Side-chain changes in a minibinder against a HEAT repeat protein

The binder covers a mostly helical surface of a HEAT repeat domain-containing protein from a Clostridiaceae bacterium, where hydrophobic side chains lie among polar and charged ones.

Target: MFRITTEKIEKWKSKNNVDKILKAMNYKDSSIRLAAIKAAGTMKNEQLLNTLILFLRDDPDPTIRLNAAEALGKMGVARSQDHLAYVGENDTDEKVREKAMEATKEIIAKKMQTEE

Starting binder, 86 residues: MESPEERFERLMRKFLRRRGIPLEKAEEFQREVGGAPSYFLKFLRFLVFEGISLSDPEVREMLREASRYASPSDREFLRIFLRDFQ

Computed backbone of the complex, before any changes:
């Protein structure tokens, strides 16, 4: 199938198909990119983590930056914490700043729970 | 004297040449993502899109060299990122 749909994104998420999710995150259709960003937050993977951090820091669309922050919070990986803190203090968009602060708190809480 | 942007472009071109990636491919990607605030971070998005891990030793070496010329915002990103991949 040539067209990416939200149903395909859910399927790729359930099958842990990181490559397909990465491609969807860079798709031209913004609703598909957004769905892929949300899916990536549920999939612990280093390339997805790095891509979410880049979207958080670089995407010109505050909706994308906001959803990248939310996804990073859900993913809960400590490496994103300082990036989120930076955005929480420095992003030009108030909603993005608020979401980044929420995600930072979420990661700190999960960090306490994931001790090995 | 070479500007920070020119120094980064030289590092980028060197990296792409070594990896066999056409420069035109990176340039088209960057045009399609539009006027993002950081040309540097757009290049990193391109690398991930190409399937290149940002944990790759060659990527990390290039990033270390680039950090000396990065904008304040990009330098803070790099400080956090490179610290995490000691």
């Amino acid at each position: 199938m040539f067209r990416i749909t939200t149903e395909k994104i859910e399927k790729w998420k359930s099958k842990n198909n990181v490559d397909k999710i990465l491609k969807a995150m860079n798709y031209k259709d913004s609703s598909i990119r957004l769905a892929a960003i949300k899916a990536a937050g549920t999939m612990k993977n280093e390339q997805l983590l790095n891509t979410l951090i880049l979207f958080l820091r670089d995407d010109p669309d505050p909706t994308i930056r906001l959803n990248a922050a939310e996804a990073l919070g859900k993913m809960g990986v400590a490496r994103s914490q300082d990036h989120l803190a930076y955005v929480g203090e420095n992003d030009t968009d108030e909603k993005v700043r608020e979401k980044a602060m929420e995600a930072t708190k979420e990661i700190i809480a999960k960090k306490m729970q994931t001790e090995e | 004297m070479e500007s920070p942007e020119e120094r980064f472009e030289r590092l980028m071109r060197k990296f792409l040449r070594r990896r066999g990636i056409p420069l035109e491919k990176a340039e088209e990607f960057q045009r399609e993502v539009g006027g993002a605030p950081s040309y540097f971070l757009k290049f990193l998005r391109f690398l991930v899109f190409e399937g290149i891990s940002l944990s790759d030793p060659e990527v990390r070496e290039m990033l270390r060299e680039a950090s000396r010329y990065a904008s304040p915002s990009d330098r803070e990103f790099l400080r956090i990122f490179l610290r995490d991949f000691q």

All structures and binding effects here are calculated and would need experiments to confirm them. Each variant is built on and compared with the current lead, initially the starting binder. Mutations are always in the binder.

Q: Are R45Y and F85K bad news for predicted binding?

A: Yes, it weakens, and no reliable pose emerges. R45 in helix 3 lies against target L54 and F55 and forms salt bridges with D58 and D59, which tyrosine cannot do. F85's packing on target R79 may matter too.

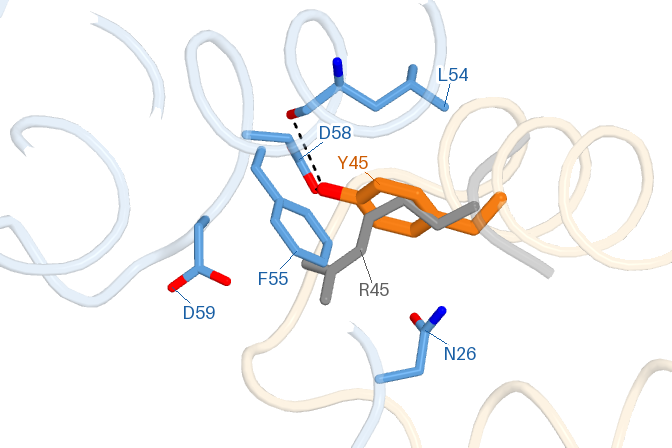
R45Y is shown near target L54, F55, D58 and D59, with the old side chain gray, the new orange and target residues blue. Throughout, dashed lines are the polar contacts of just the one model drawn; the text goes by what most predictions agree on, which may be fewer bonds.

Q: Before I order L54F with F85N, do they hurt predicted binding?

A: No, they help, and this becomes the current lead. N85 trades packing on target R79 for a hydrogen bond to N50, which suits its amide. The binder's loop residue F54 only grazes N50, while V48 gains contacts with target Q47 and N50. Either mutation could be responsible.

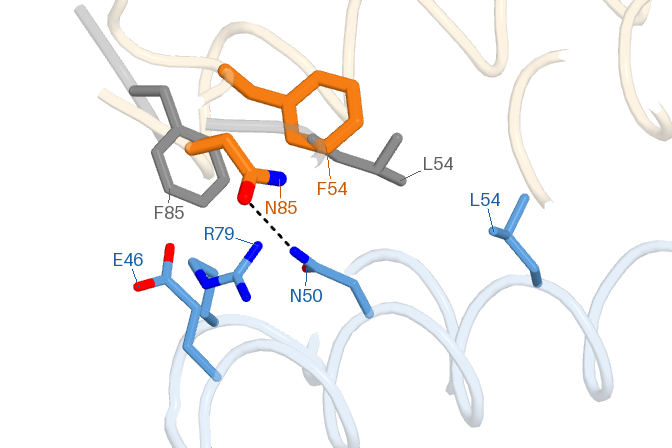
F85N and L54F are shown with target E46, N50, L54 and R79.

Q: Would dropping E32I with V48F mean missing a better predicted binder?

A: No, binding falls sharply in the model, with no dependable pose. E32 hardly reaches the target, but V48 nestles among target Q47, N50, T51 and L54, where a ring is probably too bulky.

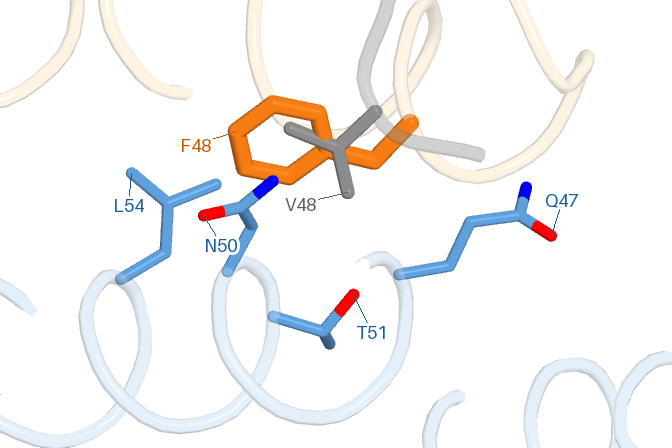
V48F is shown with target Q47, N50, T51 and L54.

Q: Would V33H with L41F change predicted binding?

A: Yes, it becomes much stronger, making this the current lead. In helix 3, L41 touches only target D58, whereas F41 also reaches L54 and R57, plausibly through its broader ring. H33 merely brushes target N26, though its contribution is not isolated.

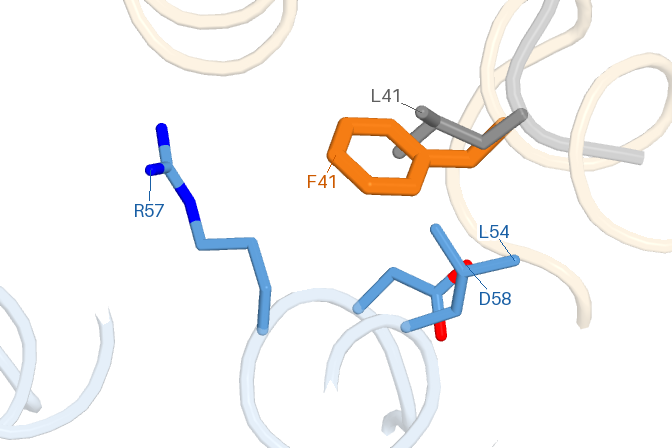
L41F is shown with target L54, R57 and D58.

Q: Are F49L and I80G bad news for modelled binding?

A: Yes, very bad. L49 keeps target L22 and K23 but loses N26 and the backbone hydrogen bond to Q47, and neighboring V48 leaves N50, T51 and L54. Glycine gives up I80's contact with target H83 and may loosen helix 5.

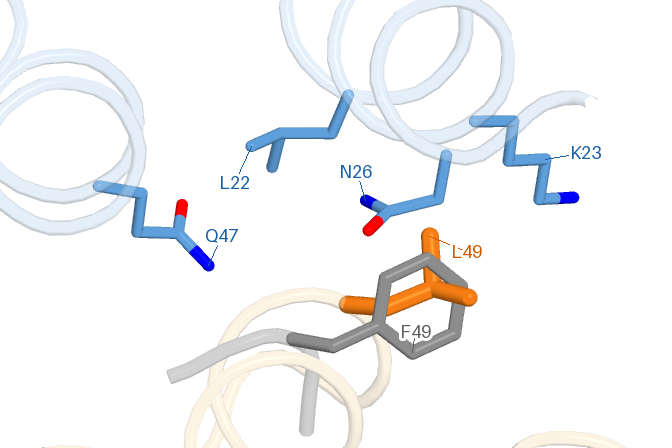
F49L is shown with target L22, K23, N26 and Q47.

Q: Before I order F29E with P37H, does computed binding suffer?

A: Yes, severely. E29 retains little of F29's contact with target N26. In the loop, H37 adds a backbone hydrogen bond to target D58, but R45 loses its salt bridge there, possibly a poor exchange.

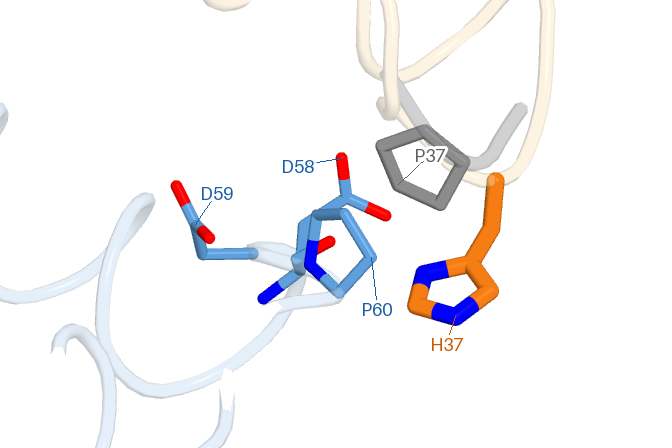
P37H is shown with target D58, D59 and P60.

Q: If I drop P37E with F41R, do I miss a better predicted binder?

A: No, modelled binding drops steeply and the pose is uncertain. Glutamate puts negative charge where P37 meets target D58, inviting repulsion. Arginine removes the ring covering target L54, R57 and D58.

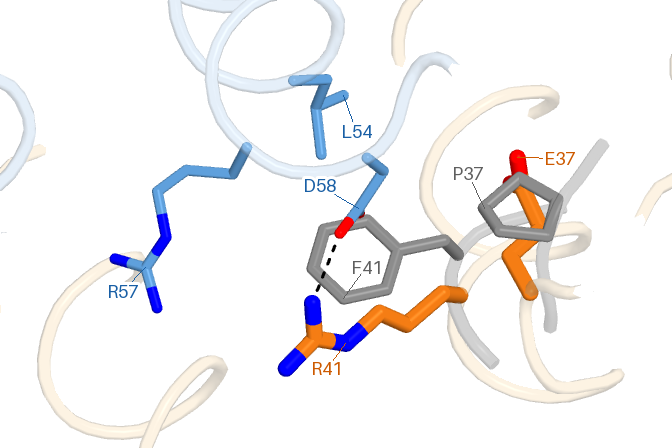
F41R and P37E are shown with target L54, R57 and D58.

Q: Would E50D with S73T alter expected binding?

A: No, essentially not, so the current lead stays. Both are conservative changes at the rim: before and after, position 50 skims target Q47, and position 73 skims R57 and Y86.

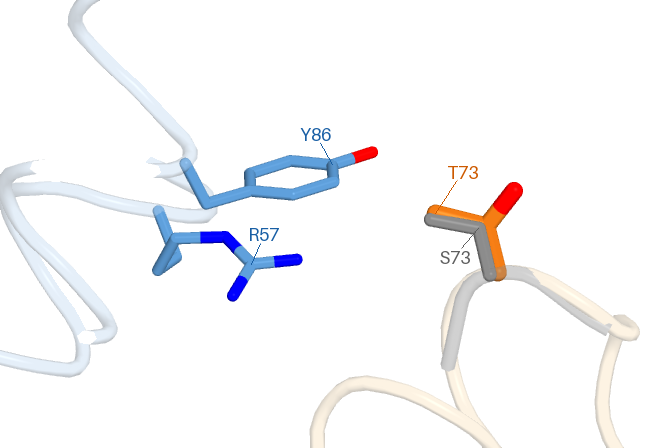
S73T is shown with target R57 and Y86.

Q: Are L44I and F49P bad news for predicted binding?

A: Yes, it is far weaker. I44 still rests on target L54, but P49 loses L22 and the Q47 hydrogen bond and scarcely meets K23 and N26. Proline may distort helix 3, as V48 also sheds contacts.

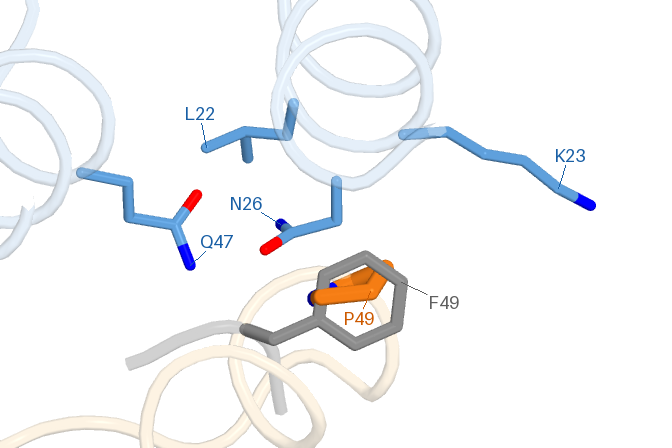
F49P is shown with target L22, K23, N26 and Q47.

Q: Would ordering E32L with F81N cost me predicted binding?

A: Yes, a great deal. Position 32 stays peripheral. F81 in helix 5 presses against target N50, while the small, polar N81 only grazes R79 and H83. N85 also loses its hydrogen bond to N50, suggesting the ring supports this region.

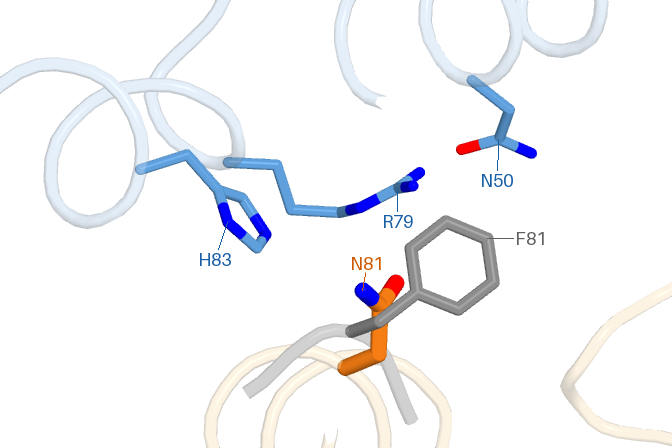
F81N is shown with target N50, R79 and H83.

Q: I'm tempted to drop V48L with F49V. Would I miss a predicted gain?

A: No, computed binding declines sharply. L48 keeps valine's contacts, but V49 retains only target L22, losing K23, N26 and Q47, presumably for lack of reach. R45's salt bridge to target D58 also goes.

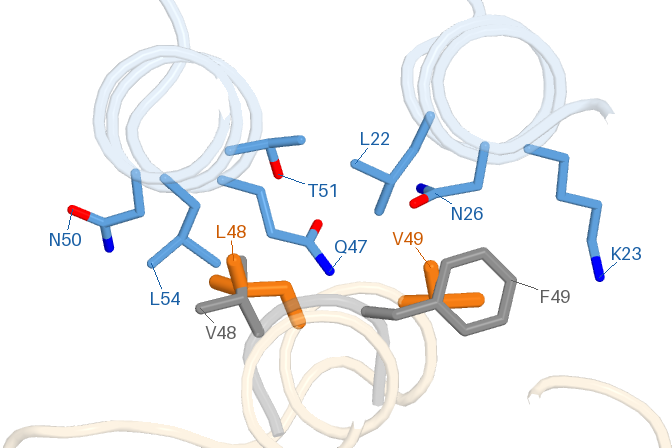
V48L and F49V are shown with target L22, K23, N26, Q47, N50, T51 and L54.

Q: Would E50Q with D84N make any difference to modelled binding?

A: No, hardly any, and the current lead stands. Q50 remains at the fringe of target Q47. N84 keeps D84's packing and backbone hydrogen bond with target R79, so neither negative charge seems essential.

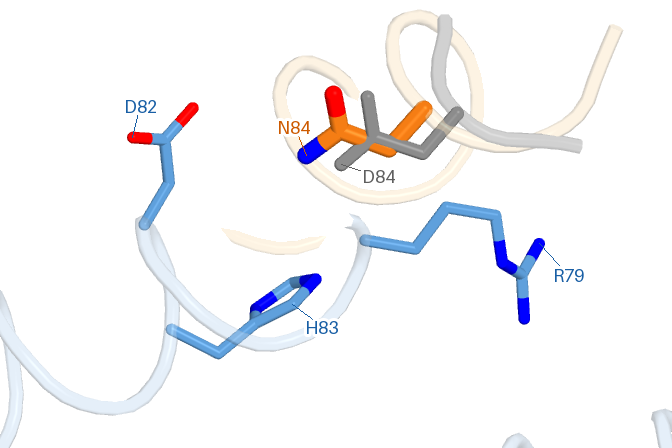
D84N is shown with target R79, D82 and H83.

Q: Are V48L and I80L bad news for computed binding?

A: Yes, it weakens greatly. L48 loses target T51, and L80 shifts from target H83 to D82. R45 also slips off target L54, and F49 off L22, hinting that the changed shapes unsettle helix 3.

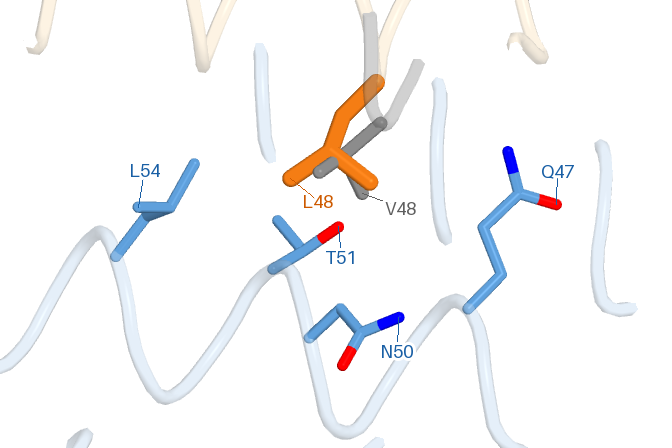
V48L is shown with target Q47, N50, T51 and L54.

Q: Before F49I and F77L go on order, do they hurt predicted binding?

A: Yes, badly, and the model finds no convincing pose. Two rings go together: F49 from target L22, K23 and N26, and F77 from I53, L54, R57 and H83. Smaller aliphatic side chains probably cannot cover these surfaces.

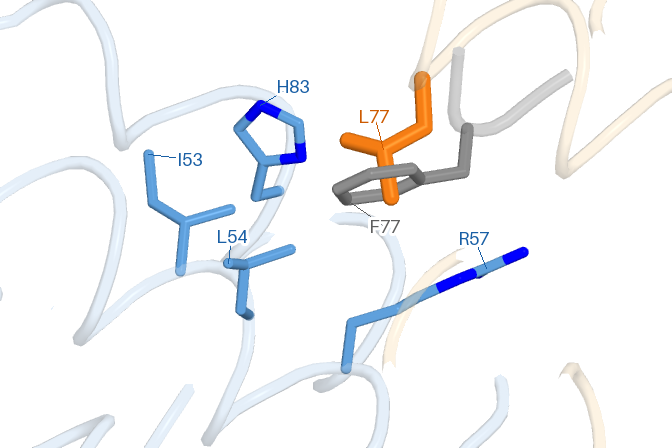
F77L is shown with target I53, L54, R57 and H83.

Q: Would skipping E32M with I80M mean missing a better predicted binder?

A: No, modelled binding is about the same, and neither is kept. M32 only brushes target N26. Flexible M80 keeps target H83 and adds D82 and Y86, but N85 loses hydrogen bonds to N50 and R79, perhaps cancelling the gain.

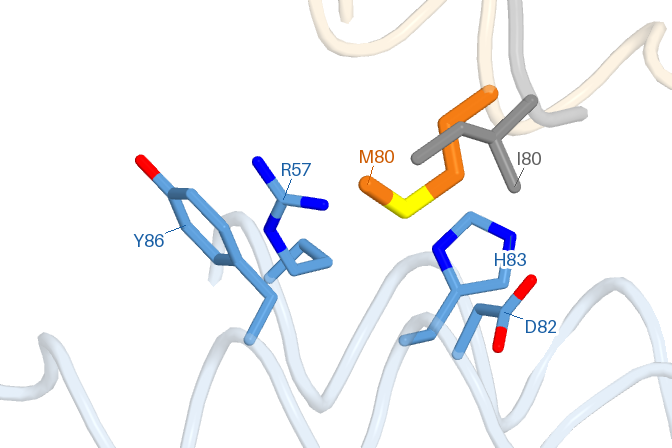
I80M is shown with target R57, D82, H83 and Y86.

Q: Would S73E with F81D shift expected binding?

A: Yes, it becomes far weaker. E73 hardly meets target R57. D81 gains a salt bridge to target R79 and a hydrogen bond to H83, yet both it and N85 leave N50. These polar bonds apparently cannot replace the ring.

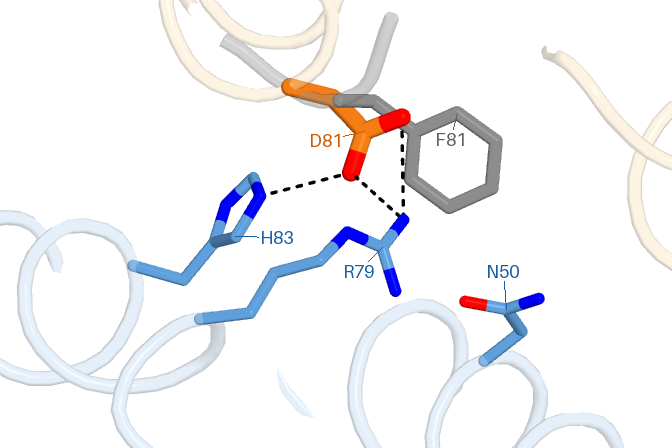
F81D is shown with target N50, R79 and H83.

Q: Are S3E and H33S bad news for predicted binding?

A: No, it improves, and this becomes the current lead. Neither new residue touches the target steadily, so direct contacts do not explain it. Elsewhere, K42 gains a salt bridge to target D58 and S73 a hydrogen bond to Y86, while F29 and P37 lose their packing.

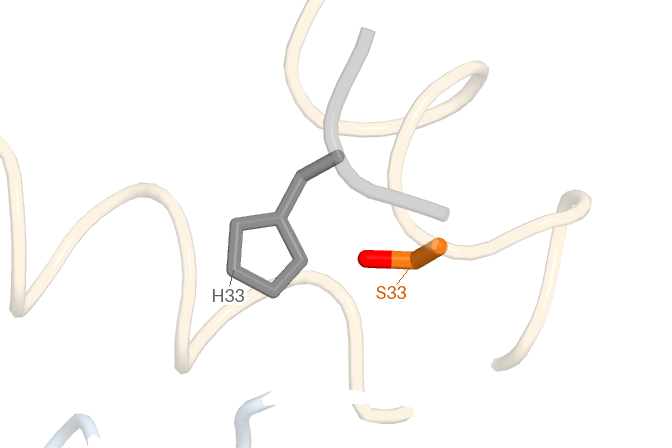
H33S is shown with the old binder overlaid on the new pose and no target residue near enough to draw.

Q: Before I order R45I with F77Q, does modelled binding suffer?

A: Yes, heavily, with no trustworthy pose. Isoleucine cannot form R45's salt bridges to target D58 and D59, and polar glutamine seems ill suited to F77's place against target I53 and L54.

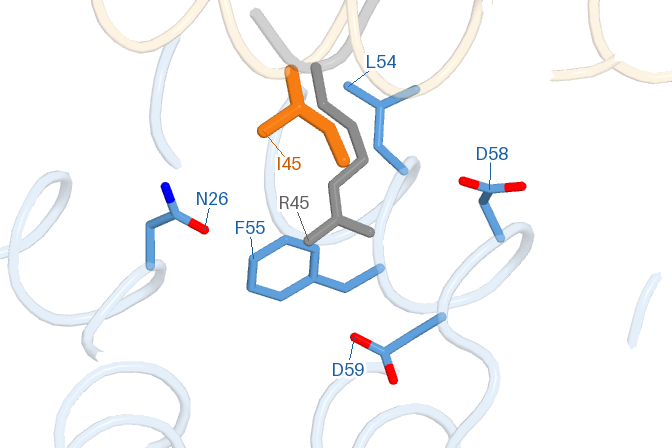
R45I is shown with target N26, L54, F55, D58 and D59.

The best design overall carries S3E, V33S, L41F, L54F and F85N. It has a confidently modelled interface and is predicted to bind far better than the start.

Final binder: MEEPEERFERLMRKFLRRRGIPLEKAEEFQRESGGAPSYFFKFLRFLVFEGISFSDPEVREMLREASRYASPSDREFLRIFLRDNQ

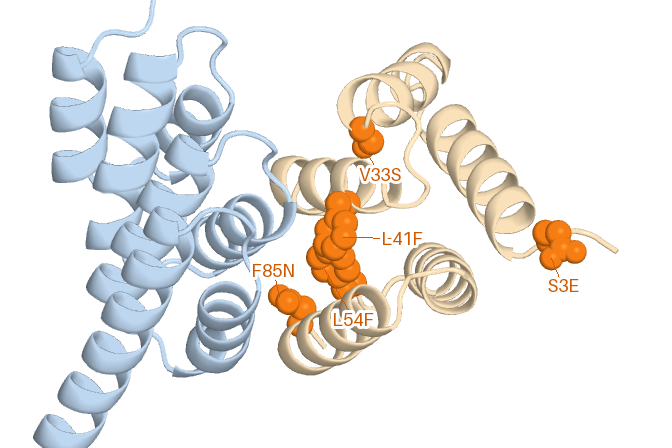
The final complex is shown with the target pale blue, the binder pale orange and side chains differing from the start as orange spheres.

Because mutations came in pairs, individual preferences are inferences. The predictions favor binder helices 3 and 5 meeting over target L54, with aromatic rings at F41 against target R57 and D58, F49 against L22, K23 and N26, F77 against I53, L54, R57 and H83, and F81 against N50, I53 and L54. They favor compact valine at binder position 48, and positive charge from R45 and K42 facing the target's acidic D58 and D59.

Rim positions 32, 50, 73 and 84 of the binder tolerate some substitutions, and position 80 accepts methionine as well as isoleucine. The predictions argue against shrinking the rings, enlarging V48, removing R45's charge or placing an acid beside target D58.